Researcher: The target is the outer-membrane lipoprotein carrier protein: MFVLKARHLMAAGLVSLAAWSAGAQAGAIEQLNAFVSNVTTARGEFVQRQVKGGANGSPLRVAGTSSGDFTFSRPGRFVWRYLKPYEQQLSADGQMLYIYDKDLSQVTERKLDASLGSSPAAILFGSNDLAKNFVLKEGGTKDGIDWVELTPKAKDTQFERVAIGFRAGELEGMELRDAFGNTTLLTFSHIQKNPQLPASAFRFVPPKGADVIKQ

The starting binder is a nanobody: EVQLVESGGGLVQPGGSLRLSCAASGFTFSRYVMSWVRQAPGKGLEWIGRISTDGSTDYNPSLKSLVTISRDNSKNTLYLQMNSLRAEDTATYYCAKDVGSHPTPLFGLTPDYWGQGTTVTVSS

Computed backbone of the complex, before any changes:
């Protein structure tokens, strides 16, 4: 008497390879290099804090705060606006740097300094080849922010080092240490990567009636 | 026109104290970061420190224990107090106006106006 058992068998074992997704993150150097290579234009907001303390375990104190916004097109074109507590704008068109102090109706004109590559601004607004001018070092992770330290190769620069922080590939902040040991913290927010910008975005025309100081 | 006039320099004995003044005119003094810079004979410029519009200060760490910067916005005057002076503090001391109302460390800009300086000589 034949009993039909319709029992198949054997589910073919599909070996699911678990993807290694949670533990594989780019270091800060890779995040910085990706940002510089992939972000040609940007706009965003900043808060700048002048800080004291932190040596020998003392707490950091905020000694001064300013804020505003920025737009850039790499290389050498940017608008950096301080909006609080006073309005001041730094504009570069690739050839000239204009410093506009609204409260005095004053514009200072300078040639865009070829040494921009030796200032912290070169990291954001300069050429894509950071390794030409800087030694890069992983600075570790703190509070979910991955830090990269940049030390200038030139020995006579005005700054000792810069640290740049990324959160999941997004620019979060900078720490600026000058050659005299002064510290500035920049926190970025609302960054828009690669926006379409009009050709006029970086053209600065001194306002009517402004005093123009050429240097 | 911007003018910065330093005063209070002179000859002082080692261990002495000196207060330098900088009278400012031709700009809204209270709106600008101000700095003191010095140059010893045969040496480059050395930043002493700066004072922001709200009175907060940043100092060269090597000089921090020797100097105090203050400002009186009602008198358009910047001050440098120096204590425990040494022979190596012999220099010309300059008052300087920043390019704008904010410290701009991201850009590393030099001051746009400088005074003529006042000379301090520390000698027996």
């Amino acid at each position: 008497m034949f009993v039909l058992k319709a029992r198949h068998l054997m589910a073919a074992g599909l070996v699911s390879l678990a993807a290694w997704s949670a533990g594989a993150q780019a270091g800060a150097i890779e995040q910085l290099n990706a940002f510089v290579s992939n972000v040609t234009t940007a706009r965003g907001e900043f808060v700048q804090r002048q800080v004291k303390g932190g040596a020998n375990g003392s707490p950091l104190r905020v000694a001064g705060t300013s804020s505003g916004d920025f737009t850039f097109s790499r290389p050498g074109r940017f608008v950096w606006r301080y909006l609080k507590p006073y309005e001041q704008q730094l504009s570069a068109d690739g050839q000239m740097l204009y410093i506009y102090d609204k409260d005095l109706s004053q514009v200072t004109e300078r040639k865009l300094d070829a040494s921009l590559g030796s200032s912290p601004a070169a990291i954001l607004f300069g050429s894509n080849d950071l390794a030409k001018n800087f030694v890069l070092k992983e600075g570790g992770t703190k509070d979910g922010i991955d830090w990269v330290e940049l030390t200038p190769k030139a020995k006579d620069t005005q700054f000792e080092r810069v640290a740049i922080g990324f959160r999941a590939g997004e620019l979060e902040g900078m720490e600026l240490r000058d050659a005299f040991g002064n510290t500035t913290l920049l926190t970025f927010s609302h960054i828009q990567k690669n926006p379409q910008l009009p050709a006029s975005a970086f053209r600065f025309v001194p306002p009517k009636g402004a005093d123009v100081i050429k240097q | 026109e911007v003018q910065l006039v330093e005063s209070g320099g002179g000859l002082v004995q080692p261990g002495g104290s000196l207060r330098l003044s900088c009278a400012a005119s031709g700009f809204t003094f209270s709106r600008y970061v101000m700095s003191w810079v010095r140059q010893a004979p045969g040496k480059g410029l050395e930043w002493i420190g700066r004072i922001s519009t709200d009175g907060s200060t940043d100092y060269n760490p090597s000089l921090k224990s020797l100097v105090t910067i203050s400002r009186d916005n009602s008198k358009n005057t910047l001050y440098l107090q120096m204590n425990s002076l040494r022979a190596e503090d012999t220099a010309t001391y300059y008052c300087a106006k920043d390019v704008g109302s904010h410290p701009t460390p991201l850009f590393g800009l030099t001051p746009d106006y400088w005074g003529q300086g006042t000379t301090v000589t520390v000698s027996s």

Where do they meet?

Modeller: Binder CDR3 reaches into a hydrophobic pocket, placing L106 and F107 against target W80, A121 and F125. Binder H102 lies by target Y86 and Q88, while CDR1 meets target L104 and the framework meets target F180. Numbering is sequential along each chain and follows no antibody scheme. Every structure and effect on binding here is computed, not measured.

Researcher: Does the first step, R31F with S56T, improve or worsen binding?

Modeller: It worsens predicted binding, so the starting design remains the reference, the best so far on which each step builds. In CDR1, R31 only grazes target D103, whereas phenylalanine rests against target L104. Binder position 56, in CDR2, has no stable contact either way. These contacts don't explain the decline.

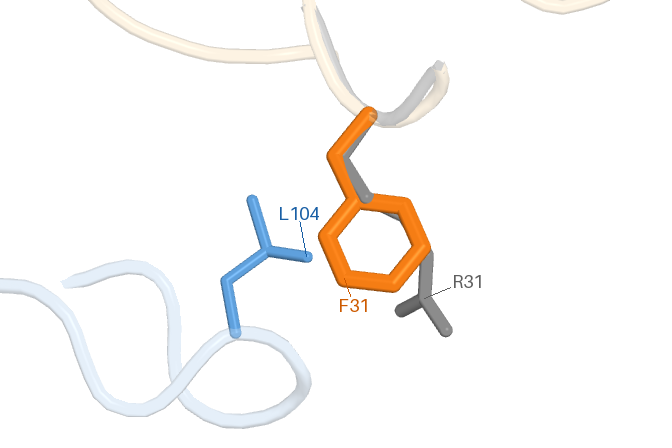
Binder R31F near target L104, with the old side chain in gray overlaid on the new pose, the new one in orange and the target residue in blue. Here and below, any dashes link polar atoms that lie close in one sampled model; some don't hold up in repeat predictions, and the text doesn't count them.

Researcher: How would you categorise P105S with L106W?

Modeller: Affinity-neutral in the prediction, so neither is kept. At the CDR3 tip, tryptophan preserves the backbone hydrogen bond to target A121 and much of the leucine's packing, gaining target L124 but losing F125 and L176. Serine gives up the proline's packing against target Q48, L176 and T184. The pocket seems to accept a larger residue, though the pair brings no net benefit.

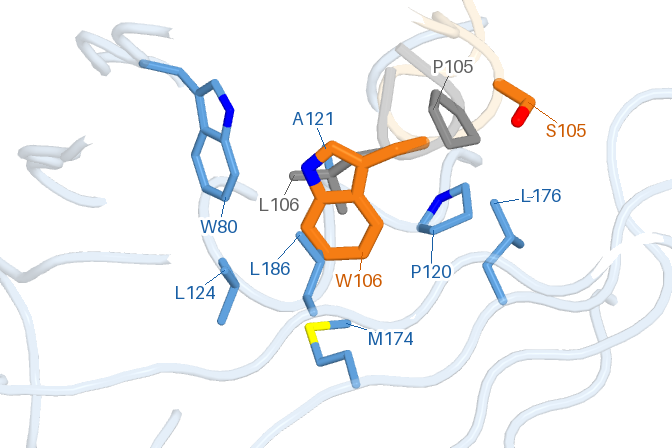
Binder L106W and P105S among target W80, P120, A121, L124, M174, L176 and L186.

Researcher: Is S101Y with T110Y an upgrade over the reference?

Modeller: No, it's a predicted sideways move, and the reference stays. In CDR3, Y101 trades the serine's hydrogen bond to target D101 for packing against target Y86 and D101. Binder Y110 leans on target R110 and retains the backbone hydrogen bond there. Added aromatic contact may simply offset the lost polar one.

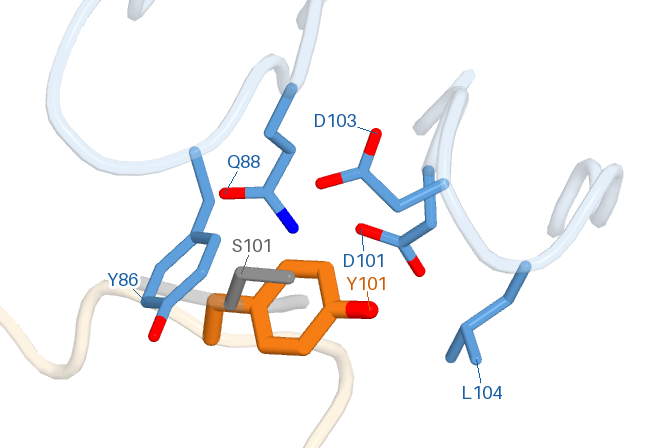
Binder S101Y beside target Y86, Q88, D101, D103 and L104.

Researcher: Predict the consequence of L109W with P111F for target engagement.

Modeller: Probably no change in modelled engagement, so the pair is set aside. Binder L109 touches target I99, while tryptophan lies against target Q158 and F180 instead. Replacing proline frees a backbone amide, and binder F111 makes backbone hydrogen bonds to target R110 and Q215. Binder T110 loses its own bond to R110, however, so this stretch of CDR3 appears to exchange comparable contacts.

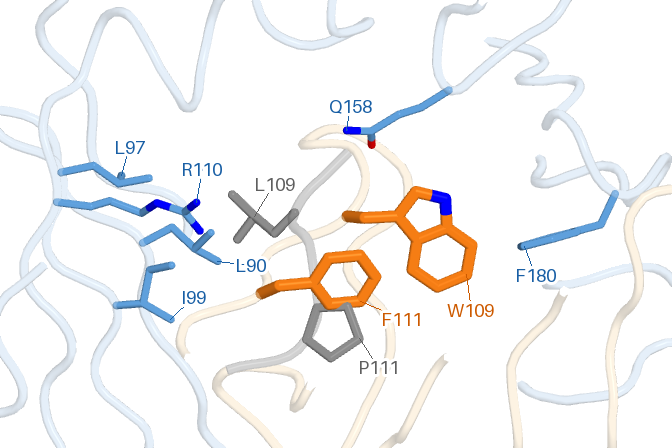
Binder L109W and P111F with target I99, R110, Q158 and F180.

Researcher: Do S101P, H102S, L106F and P111S together improve or worsen binding?

Modeller: They worsen it in the prediction and are dropped. Binder H102 fits against target Y82, P85, Y86 and Q88, hydrogen bonding with the last two, and the small serine holds none of that. Binder P101 also loses the serine's bond to target D101. Binder F106 keeps the pocket contacts and adds target L124, while position 111 stays peripheral. I suspect the losses at 101 and 102, but no mutation is isolated.

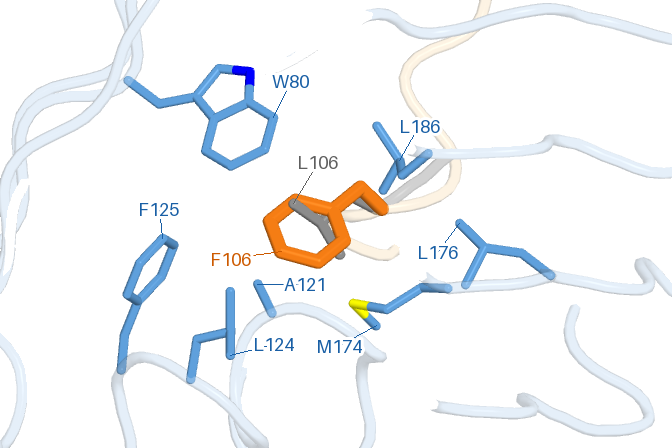
Binder L106F among target W80, A121, L124, F125, M174, L176 and L186.

Researcher: Categorise the combination of Y59Q, S101N, G108Y and D112S.

Modeller: Affinity-neutral as computed, leaving the reference unchanged. In CDR3, Y108 reaches target Q158, F159 and D178 and hydrogen bonds to D178, where glycine only brushes Q158. Binder N101 bonds to target D103 in place of D101, and binder S112 gains a bond to target Q215. CDR2 position 59 remains marginal. New polar contacts may do little more than repay the cost of displacing water.

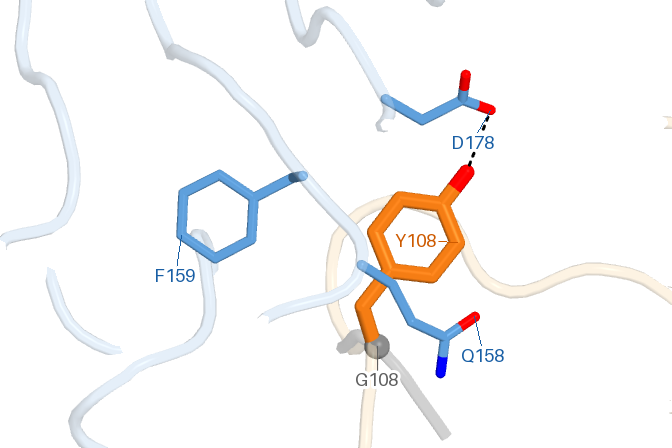
Binder G108Y beside target Q158, F159 and D178.

Researcher: Is F107H with Y113T an upgrade?

Modeller: No, the prediction is a sideways move, and neither is retained. Binder F107 contacts target F78, W80, L90, A121 and F125, but the more polar histidine keeps only L90. Neighbouring L106 loses some pocket packing, and threonine at binder 113 gives up the tyrosine's contact with target I213. The contacts don't explain why such losses are tolerated.

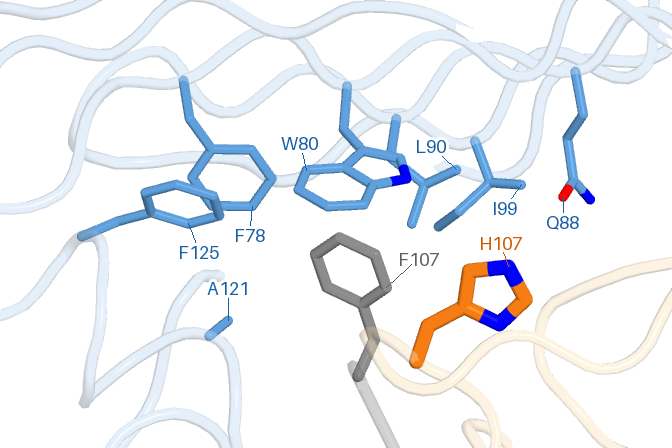
Binder F107H with target F78, W80, L90, A121 and F125.

Researcher: What would T28L, D54Y, G100H and H102M do to engagement?

Modeller: Probably weaken it, by the prediction, so the reference stands. Methionine at binder 102 still touches target Y86 and Q88, but loses the histidine's hydrogen bonds and its packing with target Y82 and P85. Binder L28 and H100 only skim the target, and position 54 makes no lasting contact. Both steps replacing H102 fare worse, which suggests its polar ring matters, although each includes other mutations.

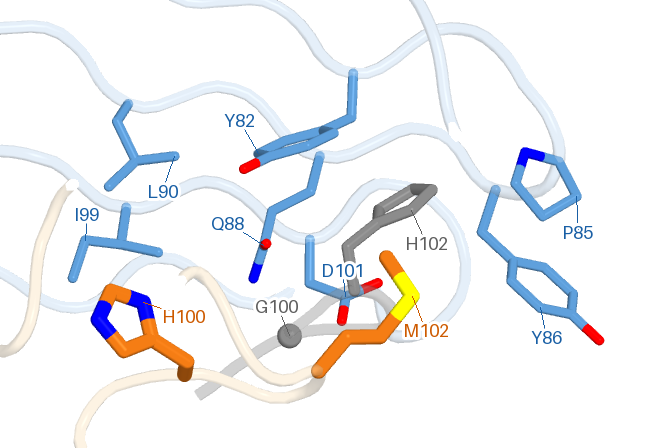
Binder H102M and G100H near target Y82, P85, Y86, Q88, L90 and I99.

Researcher: Can you tell me whether Y32F with G100L improves or worsens binding?

Modeller: It improves predicted binding and becomes the reference. Glycine at CDR3 position 100 hardly reaches the target, whereas leucine settles against target Q88, I99 and D101. In CDR1, F32 meets target L104 just as tyrosine does. Covering that strand surface with leucine is the likelier source of the gain, though the mutations arrive together.

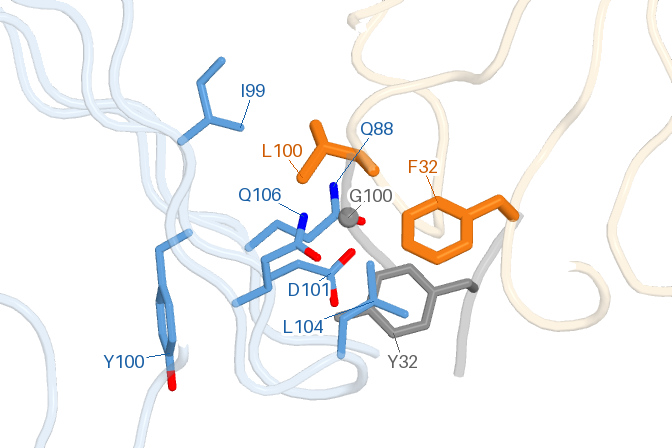
Binder G100L and Y32F with target Q88, I99, D101 and L104.

Researcher: Which category fits R50Y, S101Y, F107Y and G108S?

Modeller: Strongly affinity-reducing in the prediction, and all are discarded. In CDR2, Y50 keeps contact with target F180 but loses the arginine's salt bridge to target D178. Binder Y107 leaves the phenylalanine's aromatic pocket for target L97, L112 and L116, hydrogen bonding to D113. Binder Y101 still bonds to target D101, and binder S108 meets target F159. The lost charge pair and a hydroxyl ill suited to that pocket are plausible causes, but can't be separated.

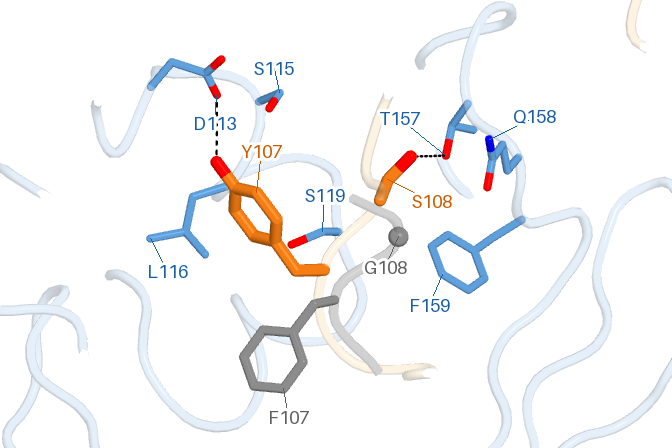
Binder F107Y and G108S near target D113, L116, Q158 and F159.

Researcher: Is F32Q with D58A an upgrade over the reference?

Modeller: No, it's a predicted downgrade and isn't kept. In CDR2, D58 forms a salt bridge with target K52, hydrogen bonds to N182 and rests against F180. Alanine, short and uncharged, loses those interactions. Glutamine at binder 32 also gives up the ring's contact with target L104. Either loss could account for the result.

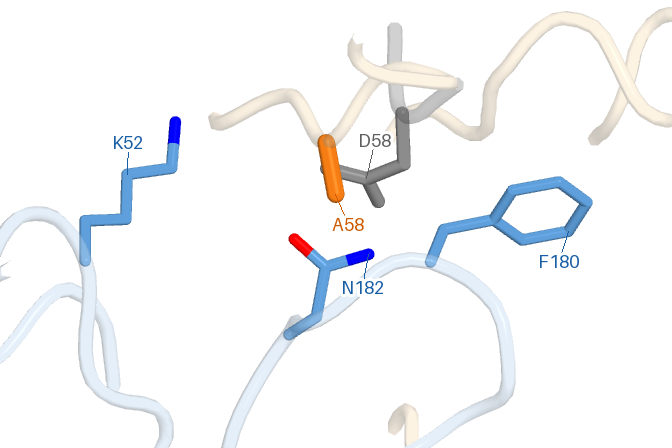
Binder D58A beside target K52, F180 and N182.

Researcher: Predict how L100F with L106F affects engagement.

Modeller: Probably no change in computed engagement, so both leucines stay. Binder F100 touches target L90 instead of Q88, I99 and D101, and binder S101 and H102 each lose a backbone hydrogen bond. Binder F106 again preserves the leucine's contacts and adds target L124. Extra bulk seems to be accommodated without an overall advantage.

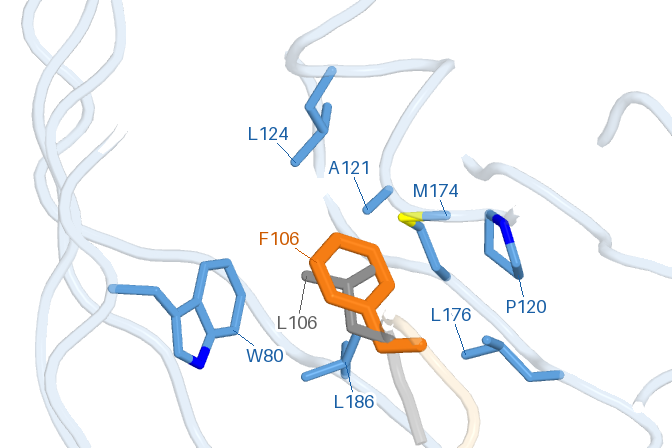
Binder L106F with target W80, P120, A121, L124, M174, L176 and L186.

Researcher: Does D58R with V99Y improve or worsen binding?

Modeller: It greatly worsens predicted binding, so the reference holds. The binder shifts its pose. R58 loses the aspartate's contacts with target K52, F180 and N182, bonding instead to the backbone of target D103. Binder Y99 loses the valine's packing against target I99 and T108, and binder R50 loses its salt bridge. Positive charge near target K52 or crowding at binder 99 might drive the shift.

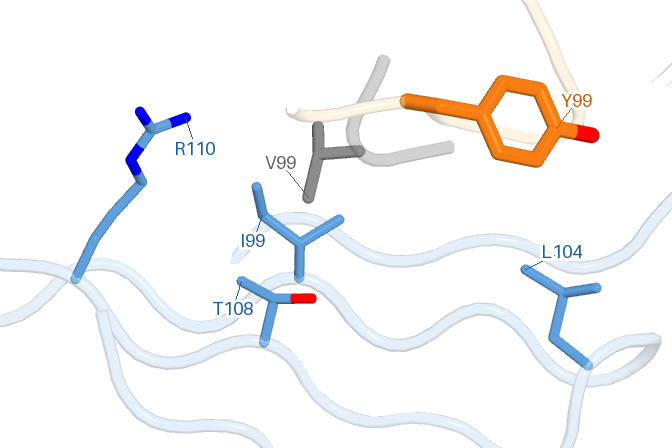
Binder V99Y with target I99, L104, T108 and R110.

Researcher: Categorise R31K, V99A, L109W and P111V together.

Modeller: Affinity-enhancing as modelled, making this the reference. Binder K31 keeps the arginine's contact with target L104. Binder A99 trades the valine's packing for a backbone hydrogen bond to target Q106. At binder 109, tryptophan lies against target Q158 and F180 rather than L90 and I99, while binder T110 takes up contact with I99. Binder V111, like the proline, makes only glancing contact, and the R50 salt bridge is lost.

L109W is also part of an earlier neutral step, so context may matter. Perhaps the smaller residue at 99 lets CDR3 settle differently.

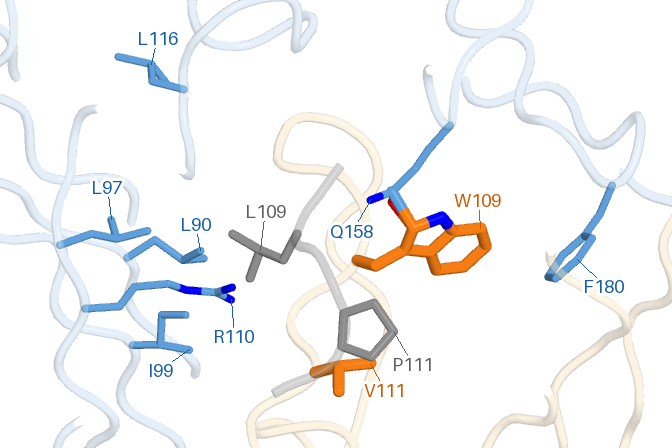
Binder L109W and P111V with target L90, I99, R110, Q158 and F180.

Researcher: Is F32Y with S52L an upgrade?

Modeller: Yes, a predicted upgrade, and both are carried forward. The restored tyrosine keeps the ring's packing against target L104 and Q106 and adds a hydrogen bond to Q106, as does binder K97. Neither serine nor leucine at CDR2 position 52 holds a contact. The tyrosine hydroxyl, a natural partner for a glutamine amide, is the likelier contributor, though an indirect effect of L52 remains possible.

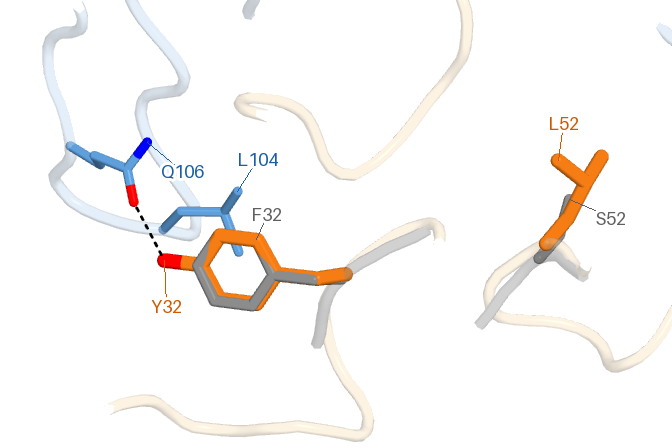
Binder F32Y and S52L, shown with target L104 and Q106.

Researcher: Which design is best overall?

Modeller: The one from that last step: EVQLVESGGGLVQPGGSLRLSCAASGFTFSKYVMSWVRQAPGKGLEWIGRILTDGSTDYNPSLKSLVTISRDNSKNTLYLQMNSLRAEDTATYYCAKDALSHPTPLFGWTVDYWGQGTTVTVSS

It carries R31K, S52L, V99A, G100L, L109W and P111V. Its predicted binding is far better than the starting design's, and its interface is modelled with confidence, with binder R50 again forming a salt bridge to target D178.

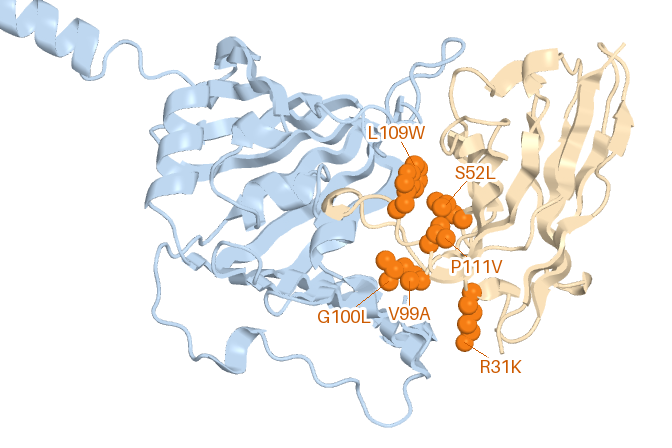
The whole final complex, with the target in pale blue, the binder in pale orange and side chains that differ from the start as orange spheres.

Researcher: What does this target want from a binder?

Modeller: The predictions favor hydrophobic residues at binder 106 and 107 in the pocket around target W80 and F125. Leucine suffices at 106 and phenylalanine suits 107, although a step with histidine there is neutral. Beside the pocket, they favor binder H102 against target Y86 and Q88, leucine at 100 and a small residue at 99.

At the edges, they favor an aromatic ring at binder 32, with tyrosine able to bond to target Q106. Binder W109 covers target Q158 and F180, while binder R50 and D58 offer charges complementary to target D178 and K52.

They disfavor combinations that replace binder H102, remove or reverse the charge at 58, or put tyrosine at 50, 99 or 107. Because every step changes several residues, these preferences are inferences, and added contacts alone don't ensure better predicted binding.